User: The target is the NfeD-like C-terminal domain-containing protein from a Deltaproteobacteria bacterium.

Target sequence: MAIFESLANSLKVLAVGDRVKVTLRPEIGRFPNPMEGQITQKDDSGSFSLKTEHGIIRVSAGDILSITRLTVA

Starting antibody Fv, with heavy (HC) and light (LC) chains each numbered sequentially: VH: EVQLVESGGGLMRPGGSLKLSCAASGFNIGDYHMSWVRQTPEKRLEWVAYIRHGRNLMYYADTEKGRFTISRDNAKNTLYLQLSSLKIEDTAMYYCVRDDAEVGSLYYWGQGTSVTVSS VL: DIKMTQSPSSMYASLGERVTFTCKASQDINNYLSWFQQRPGKSPKTLIYRASNLKDGVPSRFSGSGSGQDYSLTISSLEYEDMGVYFCLQDKTMPFTFGGGTKLELK

The two are predicted to dock like this:
């Protein structure tokens, strides 16, 4: 079984500076998917900003299929 | 008839801030992806920012380095681009563009609003 | 990021000539390509979407073709109002990127 955290639980424990792998819902399209990057802003509503090698994306929980913290410092 | 009318451009000093507006008519702005595209004095086109229809998914080109914010107000049928920490290289004509997704990105263009940054 | 290269950067043609613009992507963009026309002093205007589809209201003398990394825009018989700069854009994936444009001048 893959390690899935509930999306709400994952968003609560992730912090600015964490590197993550984000899978967007497939219907969104036109983005690299999945994406890797560093969280640069986060708010309490579950929205956050992710700096990737291709630009900055602002996402909310409703856009995300899954998110995992990458284990490397 | 689809119309996009930008406003709010002007002459600015480096370090300043400016909020551009794009008034939409003939469609509901919340139903379409929207973008800002700029054209430099050298006539190069650069895609700047994107906001997805229906959700607050936004994307920004890395060249602006977090200085710009795209937003919309569905009640006013208006798209915004907040420009902060302006630099001389931000001098451009800024266009509001409707993204018709499956038909084609950047399908309808506004008339543009001019931003000049000089010391 | 996907780089878009347009050739030539400028060209000179006579009324009634067939004119072809080219656009090359640094990787396969699977026909996610649009063409735009910018007449002198005007904002850009969309001509072609998804490589080959003509936007409503665009004259039928314009056509688009290509696949993979290589795309073309053709004007079958040049008219005076076709003067301007022509740009391509890939919208396969973010960030969307434009070619440098090709300026068309009439003789």
């Amino acid at each position: 079984m893959a390690i899935f955290e509930s999306l709400a639980n994952s968003l609560k424990v992730l912090a600015v500076g964490d590197r993550v792998k984000v899978t967007l819902r497939p219907e969104i399209g036109r983005f690299p998917n999945p994406m890797e990057g560093q969280i640069t802003q986060k708010d309490d509503s579950g929205s956050f900003s992710l700096k990737t090698e291709h630009g900055i994306i602002r996402v909310s929980a409703g856009d995300i299929l899954s998110i995992t913290r990458l284990t490397v410092a | 008839e689809v119309q996009l009318v930008e406003s709010g451009g002007g002459l600015m000093r480096p370090g300043g801030s400016l909020k551009l507006s794009c008034a939409a008519s003939g469609f509901n702005i919340g139903d379409y992806h929207m973008s800002w595209v700029r054209q430099t004095p050298e006539k190069r086109l650069e895609w700047v920012a994107y906001i997805r229809h229906g959700r607050n998914l936004m994307y920004y080109a890395d060249t602006e380095k977090g200085r710009f914010t795209i937003s919309r107000d569905n009640a006013k049928n208006t798209l915004y681009l907040q420009l902060s920490s302006l630099k001389i290289e931000d001098t451009a004509m800024y266009y509001c563009v409707r993204d018709d997704a499956e038909v084609g990105s950047l399908y309808y263009w506004g008339q543009g609003t001019s931003v000049t940054v000089s010391s | 990021d996907i780089k878009m290269t347009q050739s030539p950067s400028s060209m000179y043609a006579s009324l009634g000539e067939r004119v072809t613009f080219t656009c090359k992507a640094s990787q396969d963009i699977n026909n996610y390509l649009s063409w735009f026309q910018q007449r002198p002093g005007k904002s850009p205007k969309t001509l072609i979407y998804r490589a080959s589809n003509l936007k409503d209201g665009v004259p039928s003398r314009f056509s688009g073709s290509g696949s993979g990394q290589d795309y073309s825009l053709t004007i079958s018989s040049l008219e005076y109002e076709d003067m301007g700069v022509y740009f391509c854009l890939q919208d396969k994936t973010m960030p969307f990127t434009f070619g440098g444009g090709t300026k068309l001048e009439l003789k």

Model: All structures and binding effects here are predictions, not measurements.

User: Is the HC tyrosine 50 to methionine variant predicted to be the better binder?

Model: No, it is predicted to be far worse. HC Tyr50, in CDR-H2, rests against target Phe31, while the variant has no reliable placement. A flexible chain may be a poor replacement for that ring.

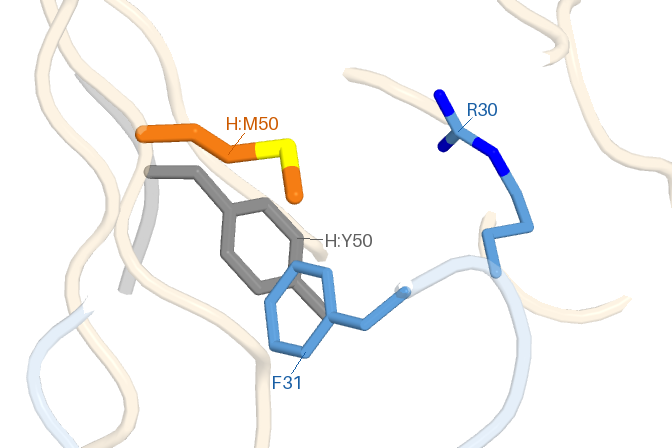
HC tyrosine 50 to methionine, with the old side chain gray, the new one orange, and target Arg30 and Phe31 blue. Dashes in these pictures mark polar contacts in a single prediction; only those that persist from model to model count as bonds in the text.

User: Do HC arginine 52 to tyrosine and HC aspartate 99 to threonine cost us any binding?

Model: Yes, much predicted binding is lost. HC Arg52, in CDR-H2, hydrogen-bonds to target Ile28's backbone, and HC Asp99, in CDR-H3, forms a salt bridge with target Arg30. Losing that charge pair may matter, but the new pose is uncertain and neither substitution is isolated.

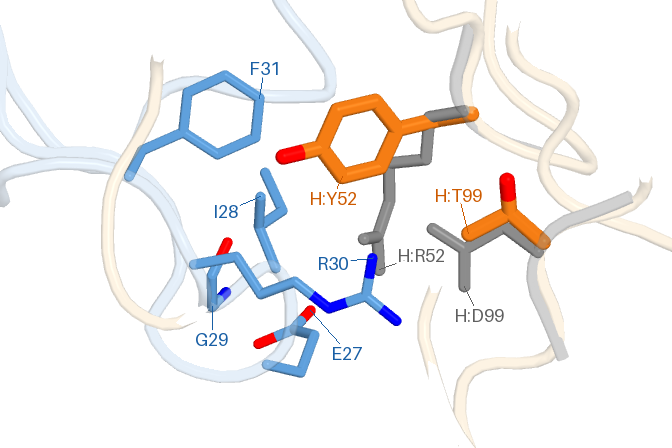
HC arginine 52 to tyrosine and aspartate 99 to threonine, overlaid on the earlier pose beside target Glu27 through Phe31.

User: Do HC arginine 52 to valine and LC methionine 94 to tyrosine disrupt association?

Model: Yes, predicted association is severely disrupted. HC Arg52 touches target Ile28, while LC Met94, in CDR-L3, bonds backbone to backbone with target Arg30 and contacts Phe31. Without a trustworthy new pose, the cause stays unresolved.

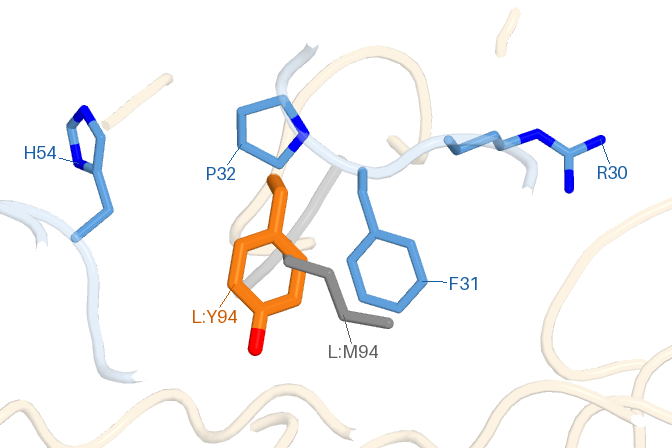
LC methionine 94 to tyrosine near target Arg30, Phe31, Pro32 and His54.

User: Is HC tyrosine 50 to glutamine expected to bind better?

Model: No, it is predicted to be far worse, with no dependable pose. Polar glutamine and nonpolar methionine both fall short, suggesting that target Phe31 favors an aromatic neighbor here.

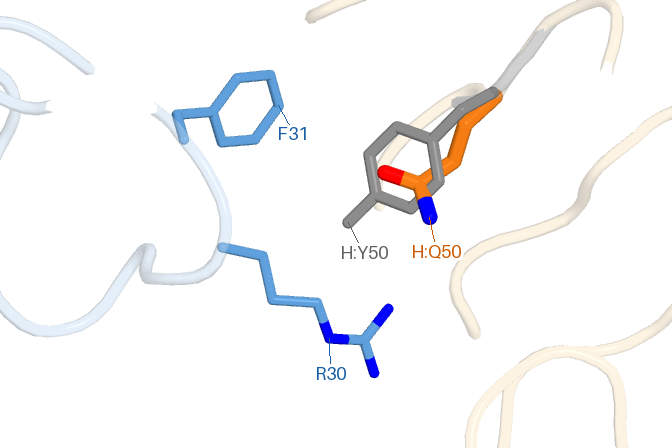
HC tyrosine 50 to glutamine, overlaid on the earlier pose beside target Arg30 and Phe31.

User: Do HC leucine 57 to serine and HC tyrosine 59 to leucine cost us anything?

Model: Yes, computed binding falls sharply. In CDR-H2, HC Leu57 nestles among target Ile28, Phe31, Ile57, Val59 and Asp63, while HC Tyr59 lies against target Phe31 and the Gly55 to Ile57 strand. The variant cannot be placed reliably, but small, polar serine may leave this largely hydrophobic patch uncovered.

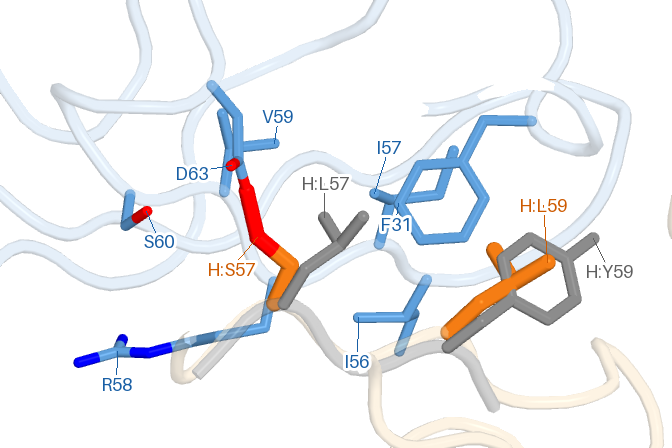
HC leucine 57 to serine and tyrosine 59 to leucine near target Phe31, Ile57, Val59 and Asp63.

User: Do HC serine 105 to isoleucine and LC phenylalanine 96 to tyrosine disrupt association?

Model: Yes, modelled association suffers greatly. HC Ser105, in CDR-H3, hydrogen-bonds to target Arg30, and LC Phe96, in CDR-L3, presses against it. Removing one hydroxyl and adding another may disturb that arginine's surroundings, though the new pose is too uncertain to tell.

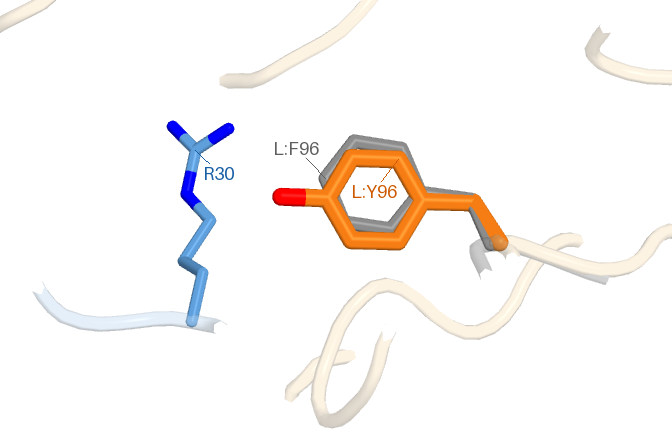
LC phenylalanine 96 to tyrosine, overlaid on the earlier pose beside target Arg30.

User: Is LC proline 95 to serine predicted to give a better binder?

Model: No, the prediction is far worse. This CDR-L3 residue trades packing against target His54 for a hydrogen bond to its backbone. The pose shifts and HC Asp99 loses its salt bridge with target Arg30, so proline's rigidity may help position the loop.

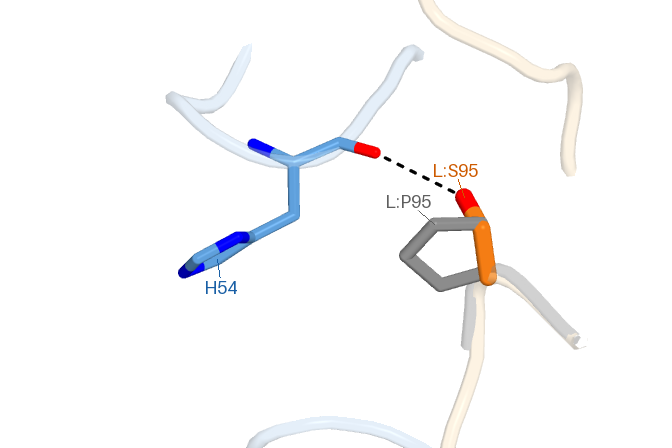
LC proline 95 to serine beside target His54.

User: Does HC leucine 57 to tyrosine cost us binding?

Model: Yes, the predicted loss is large, and the starting design remains the incumbent. No convincing pose emerges, but tyrosine may be too bulky for leucine's place among target Ile28, Phe31 and Val59.

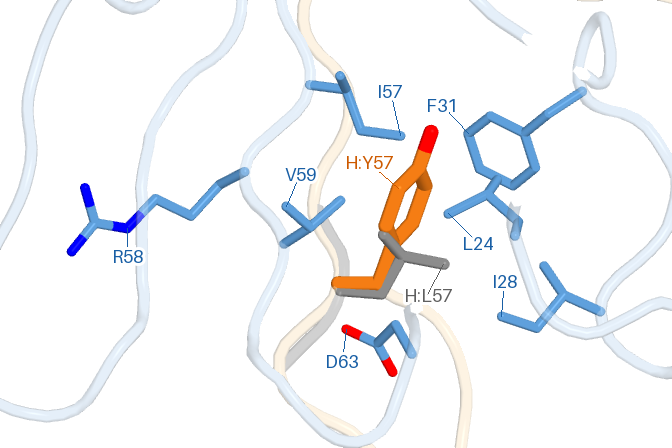
HC leucine 57 to tyrosine, overlaid on the earlier pose beside target Ile28, Phe31, Ile57 and Val59.

User: Does HC aspartate 99 to glutamate disrupt association?

Model: No, predicted association is promoted, making this the incumbent. The salt bridge with target Arg30 persists, and LC Asp91, in CDR-L3, gains a salt bridge and backbone hydrogen bond to that arginine. HC Ser105 loses its bond to it, and HC Tyr59 leaves target Ile57. The longer acid may let both chains share the positive charge.

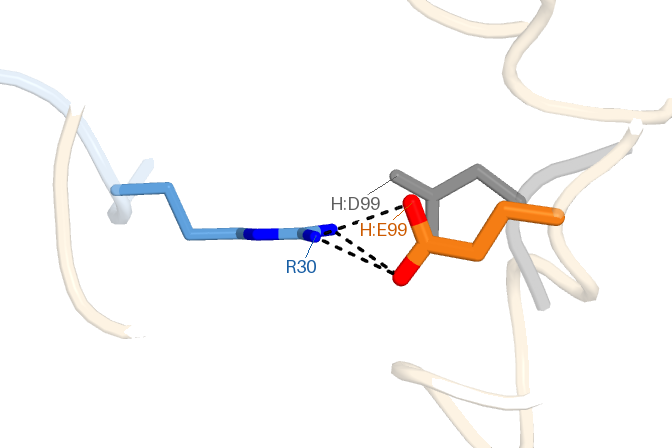
HC aspartate 99 to glutamate beside target Arg30.

User: Is adding HC histidine 53 to arginine and LC threonine 93 to isoleucine predicted to improve binding?

Model: Yes, it is predicted to be better, and both carry forward. In CDR-L3, LC Ile93 replaces threonine's hydrogen bond to target Arg30's backbone with nonpolar packing against Phe31 and Pro32. Relative to the previous incumbent, HC Arg52 gains a hydrogen bond to target Ile28's backbone, and HC Ser105 one to target Arg30. HC position 53, in CDR-H2, makes no consistent contact either way. The new packing plausibly helps, but this step cannot separate the substitutions.

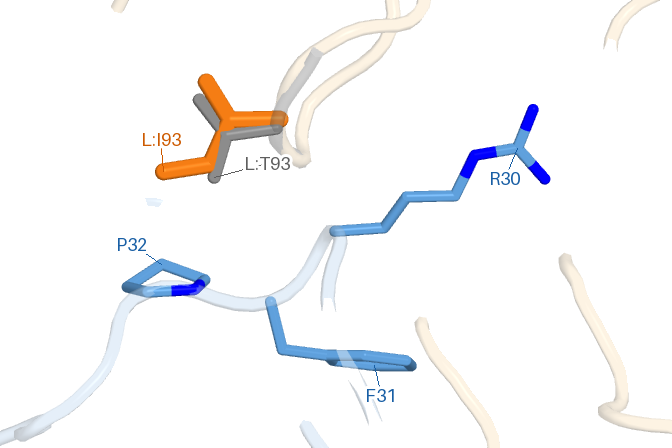
LC threonine 93 to isoleucine near target Arg30, Phe31 and Pro32.

User: Do HC arginine 52 to tyrosine and LC methionine 94 to leucine cost us anything?

Model: No, the pair gains predicted binding and joins the incumbent. HC Tyr52 still touches target Ile28, adds Phe31, and hydrogen-bonds to the backbone of Glu27 instead of Ile28. LC Leu94 keeps methionine's contacts and adds packing against target Arg30. Either may improve the fit. Tyrosine's earlier poor showing may therefore reflect the accompanying HC Thr99 or the different background.

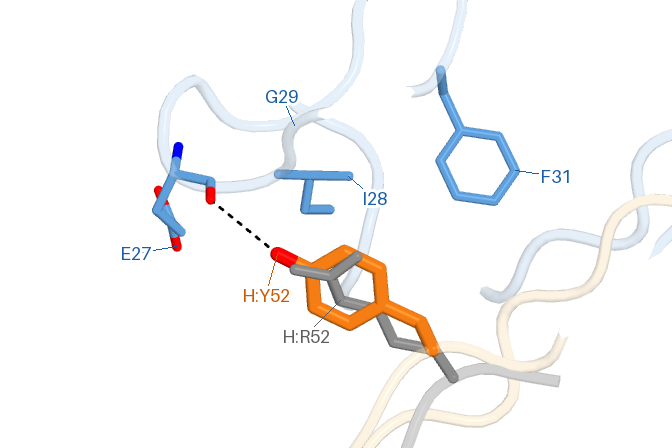
HC arginine 52 to tyrosine near target Glu27, Ile28 and Phe31.

User: Does HC tyrosine 59 to leucine alone disrupt association?

Model: No, predicted association is essentially unaffected, and the incumbent keeps tyrosine. Leucine loses the hydrogen bond to target His54's backbone but still contacts Phe31 and Gly55. Both it and HC Leu57 gain contact with target Ile57, while HC Asn56 loses its bond to target Ser60. Added packing may offset the lost bonds, which also casts suspicion on HC Ser57 in the earlier pair.

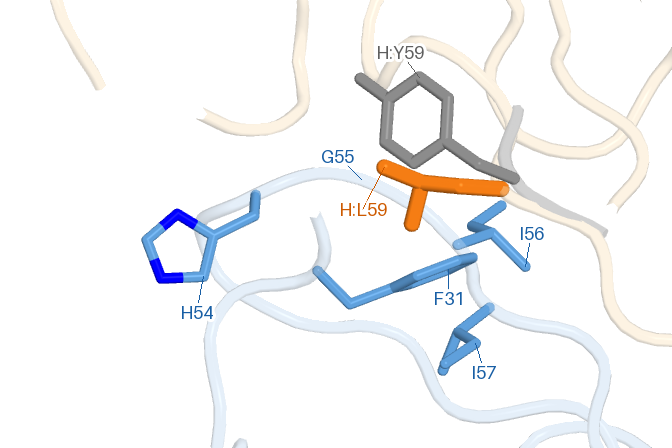
HC tyrosine 59 to leucine near target Phe31, His54, Gly55 and Ile57.

User: Is HC tyrosine 52 to lysine with LC aspartate 91 to serine expected to bind better?

Model: No, it is predicted to be worse. HC Lys52 contacts target Ile28 and bonds to its backbone, but gives up Glu27 and Phe31. LC Ser91 keeps the backbone bond to target Arg30 without the salt bridge. Elsewhere, CDR-H2 gains packing and loses hydrogen bonds. The missing ring, the missing acid or both could be responsible.

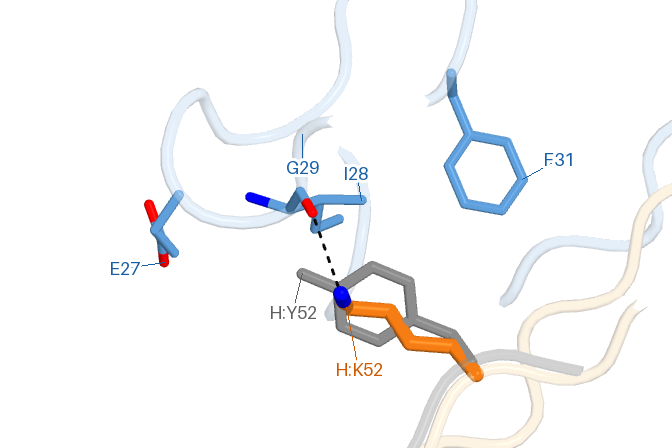
HC tyrosine 52 to lysine near target Glu27, Ile28 and Phe31.

User: Does HC arginine 55 to asparagine cost us binding?

Model: Yes, predicted binding drops steeply. HC Arg55, in CDR-H2, forms salt bridges with target Glu27 and Asp63, touches Ile28 and bonds to Gly62's backbone, despite nearby Arg25. Short, neutral asparagine only grazes target Asp63. The pose moves and bonds to target Ser60, Lys51 and Arg30 are lost, suggesting that HC Arg55 anchors the loop.

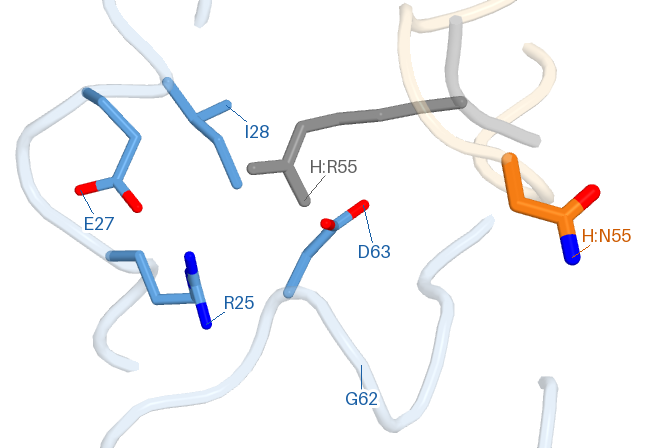
HC arginine 55 to asparagine near target Arg25, Glu27, Gly62 and Asp63.

User: Does HC tyrosine 107 to arginine disrupt association?

Model: No, computed association is about the same, so the incumbent stays. This CDR-H3 tyrosine only brushes target Arg30. Arginine puts a like charge nearby, perhaps tolerated because the position is peripheral.

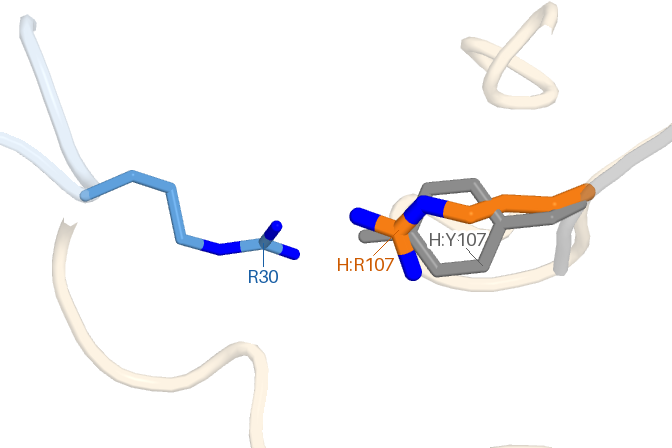
HC tyrosine 107 to arginine beside target Arg30.

User: Which design is best overall, and what does this target want?

Model: The incumbent, carrying HC Tyr52, Arg53 and Glu99 with LC Ile93 and Leu94, is predicted to bind far better than the start, and its interface is modelled with confidence.

Final sequence: VH: EVQLVESGGGLMRPGGSLKLSCAASGFNIGDYHMSWVRQTPEKRLEWVAYIYRGRNLMYYADTEKGRFTISRDNAKNTLYLQLSSLKIEDTAMYYCVREDAEVGSLYYWGQGTSVTVSS VL: DIKMTQSPSSMYASLGERVTFTCKASQDINNYLSWFQQRPGKSPKTLIYRASNLKDGVPSRFSGSGSGQDYSLTISSLEYEDMGVYFCLQDKILPFTFGGGTKLELK

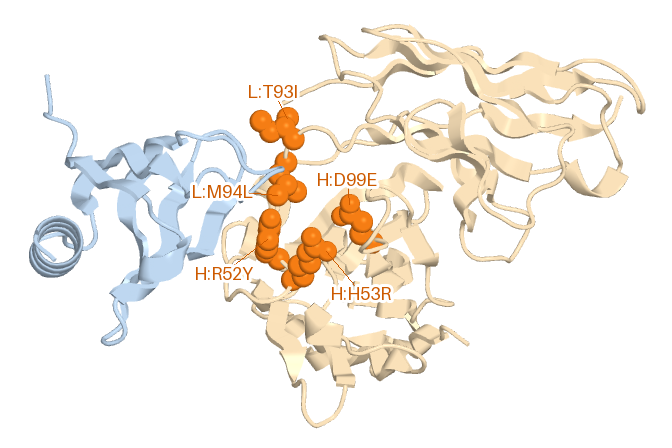
The final complex, with the target pale blue, the binder pale orange and substituted side chains as orange spheres.

The predictions favor surrounding target Arg30 with acids, HC Glu99 and LC Asp91, supported by HC Ser105 and LC Phe96. Around target Phe31, they favor aromatic HC Tyr50 and Tyr52 with aliphatic HC Leu57, LC Ile93 and LC Leu94, though several of these preferences rest on paired substitutions. They also favor long, positive HC Arg55 between target Glu27 and Asp63, and rigid LC Pro95 against target His54. HC Met58 and Tyr60 pair through their backbones with the target's strand at Arg58 and Ile56.

HC position 59 tolerates leucine and HC position 107 arginine, without clear gain. The predictions argue against removing the ring from HC Tyr50, enlarging HC Leu57 to tyrosine, making HC Arg55 short and neutral, or replacing LC Pro95 with serine.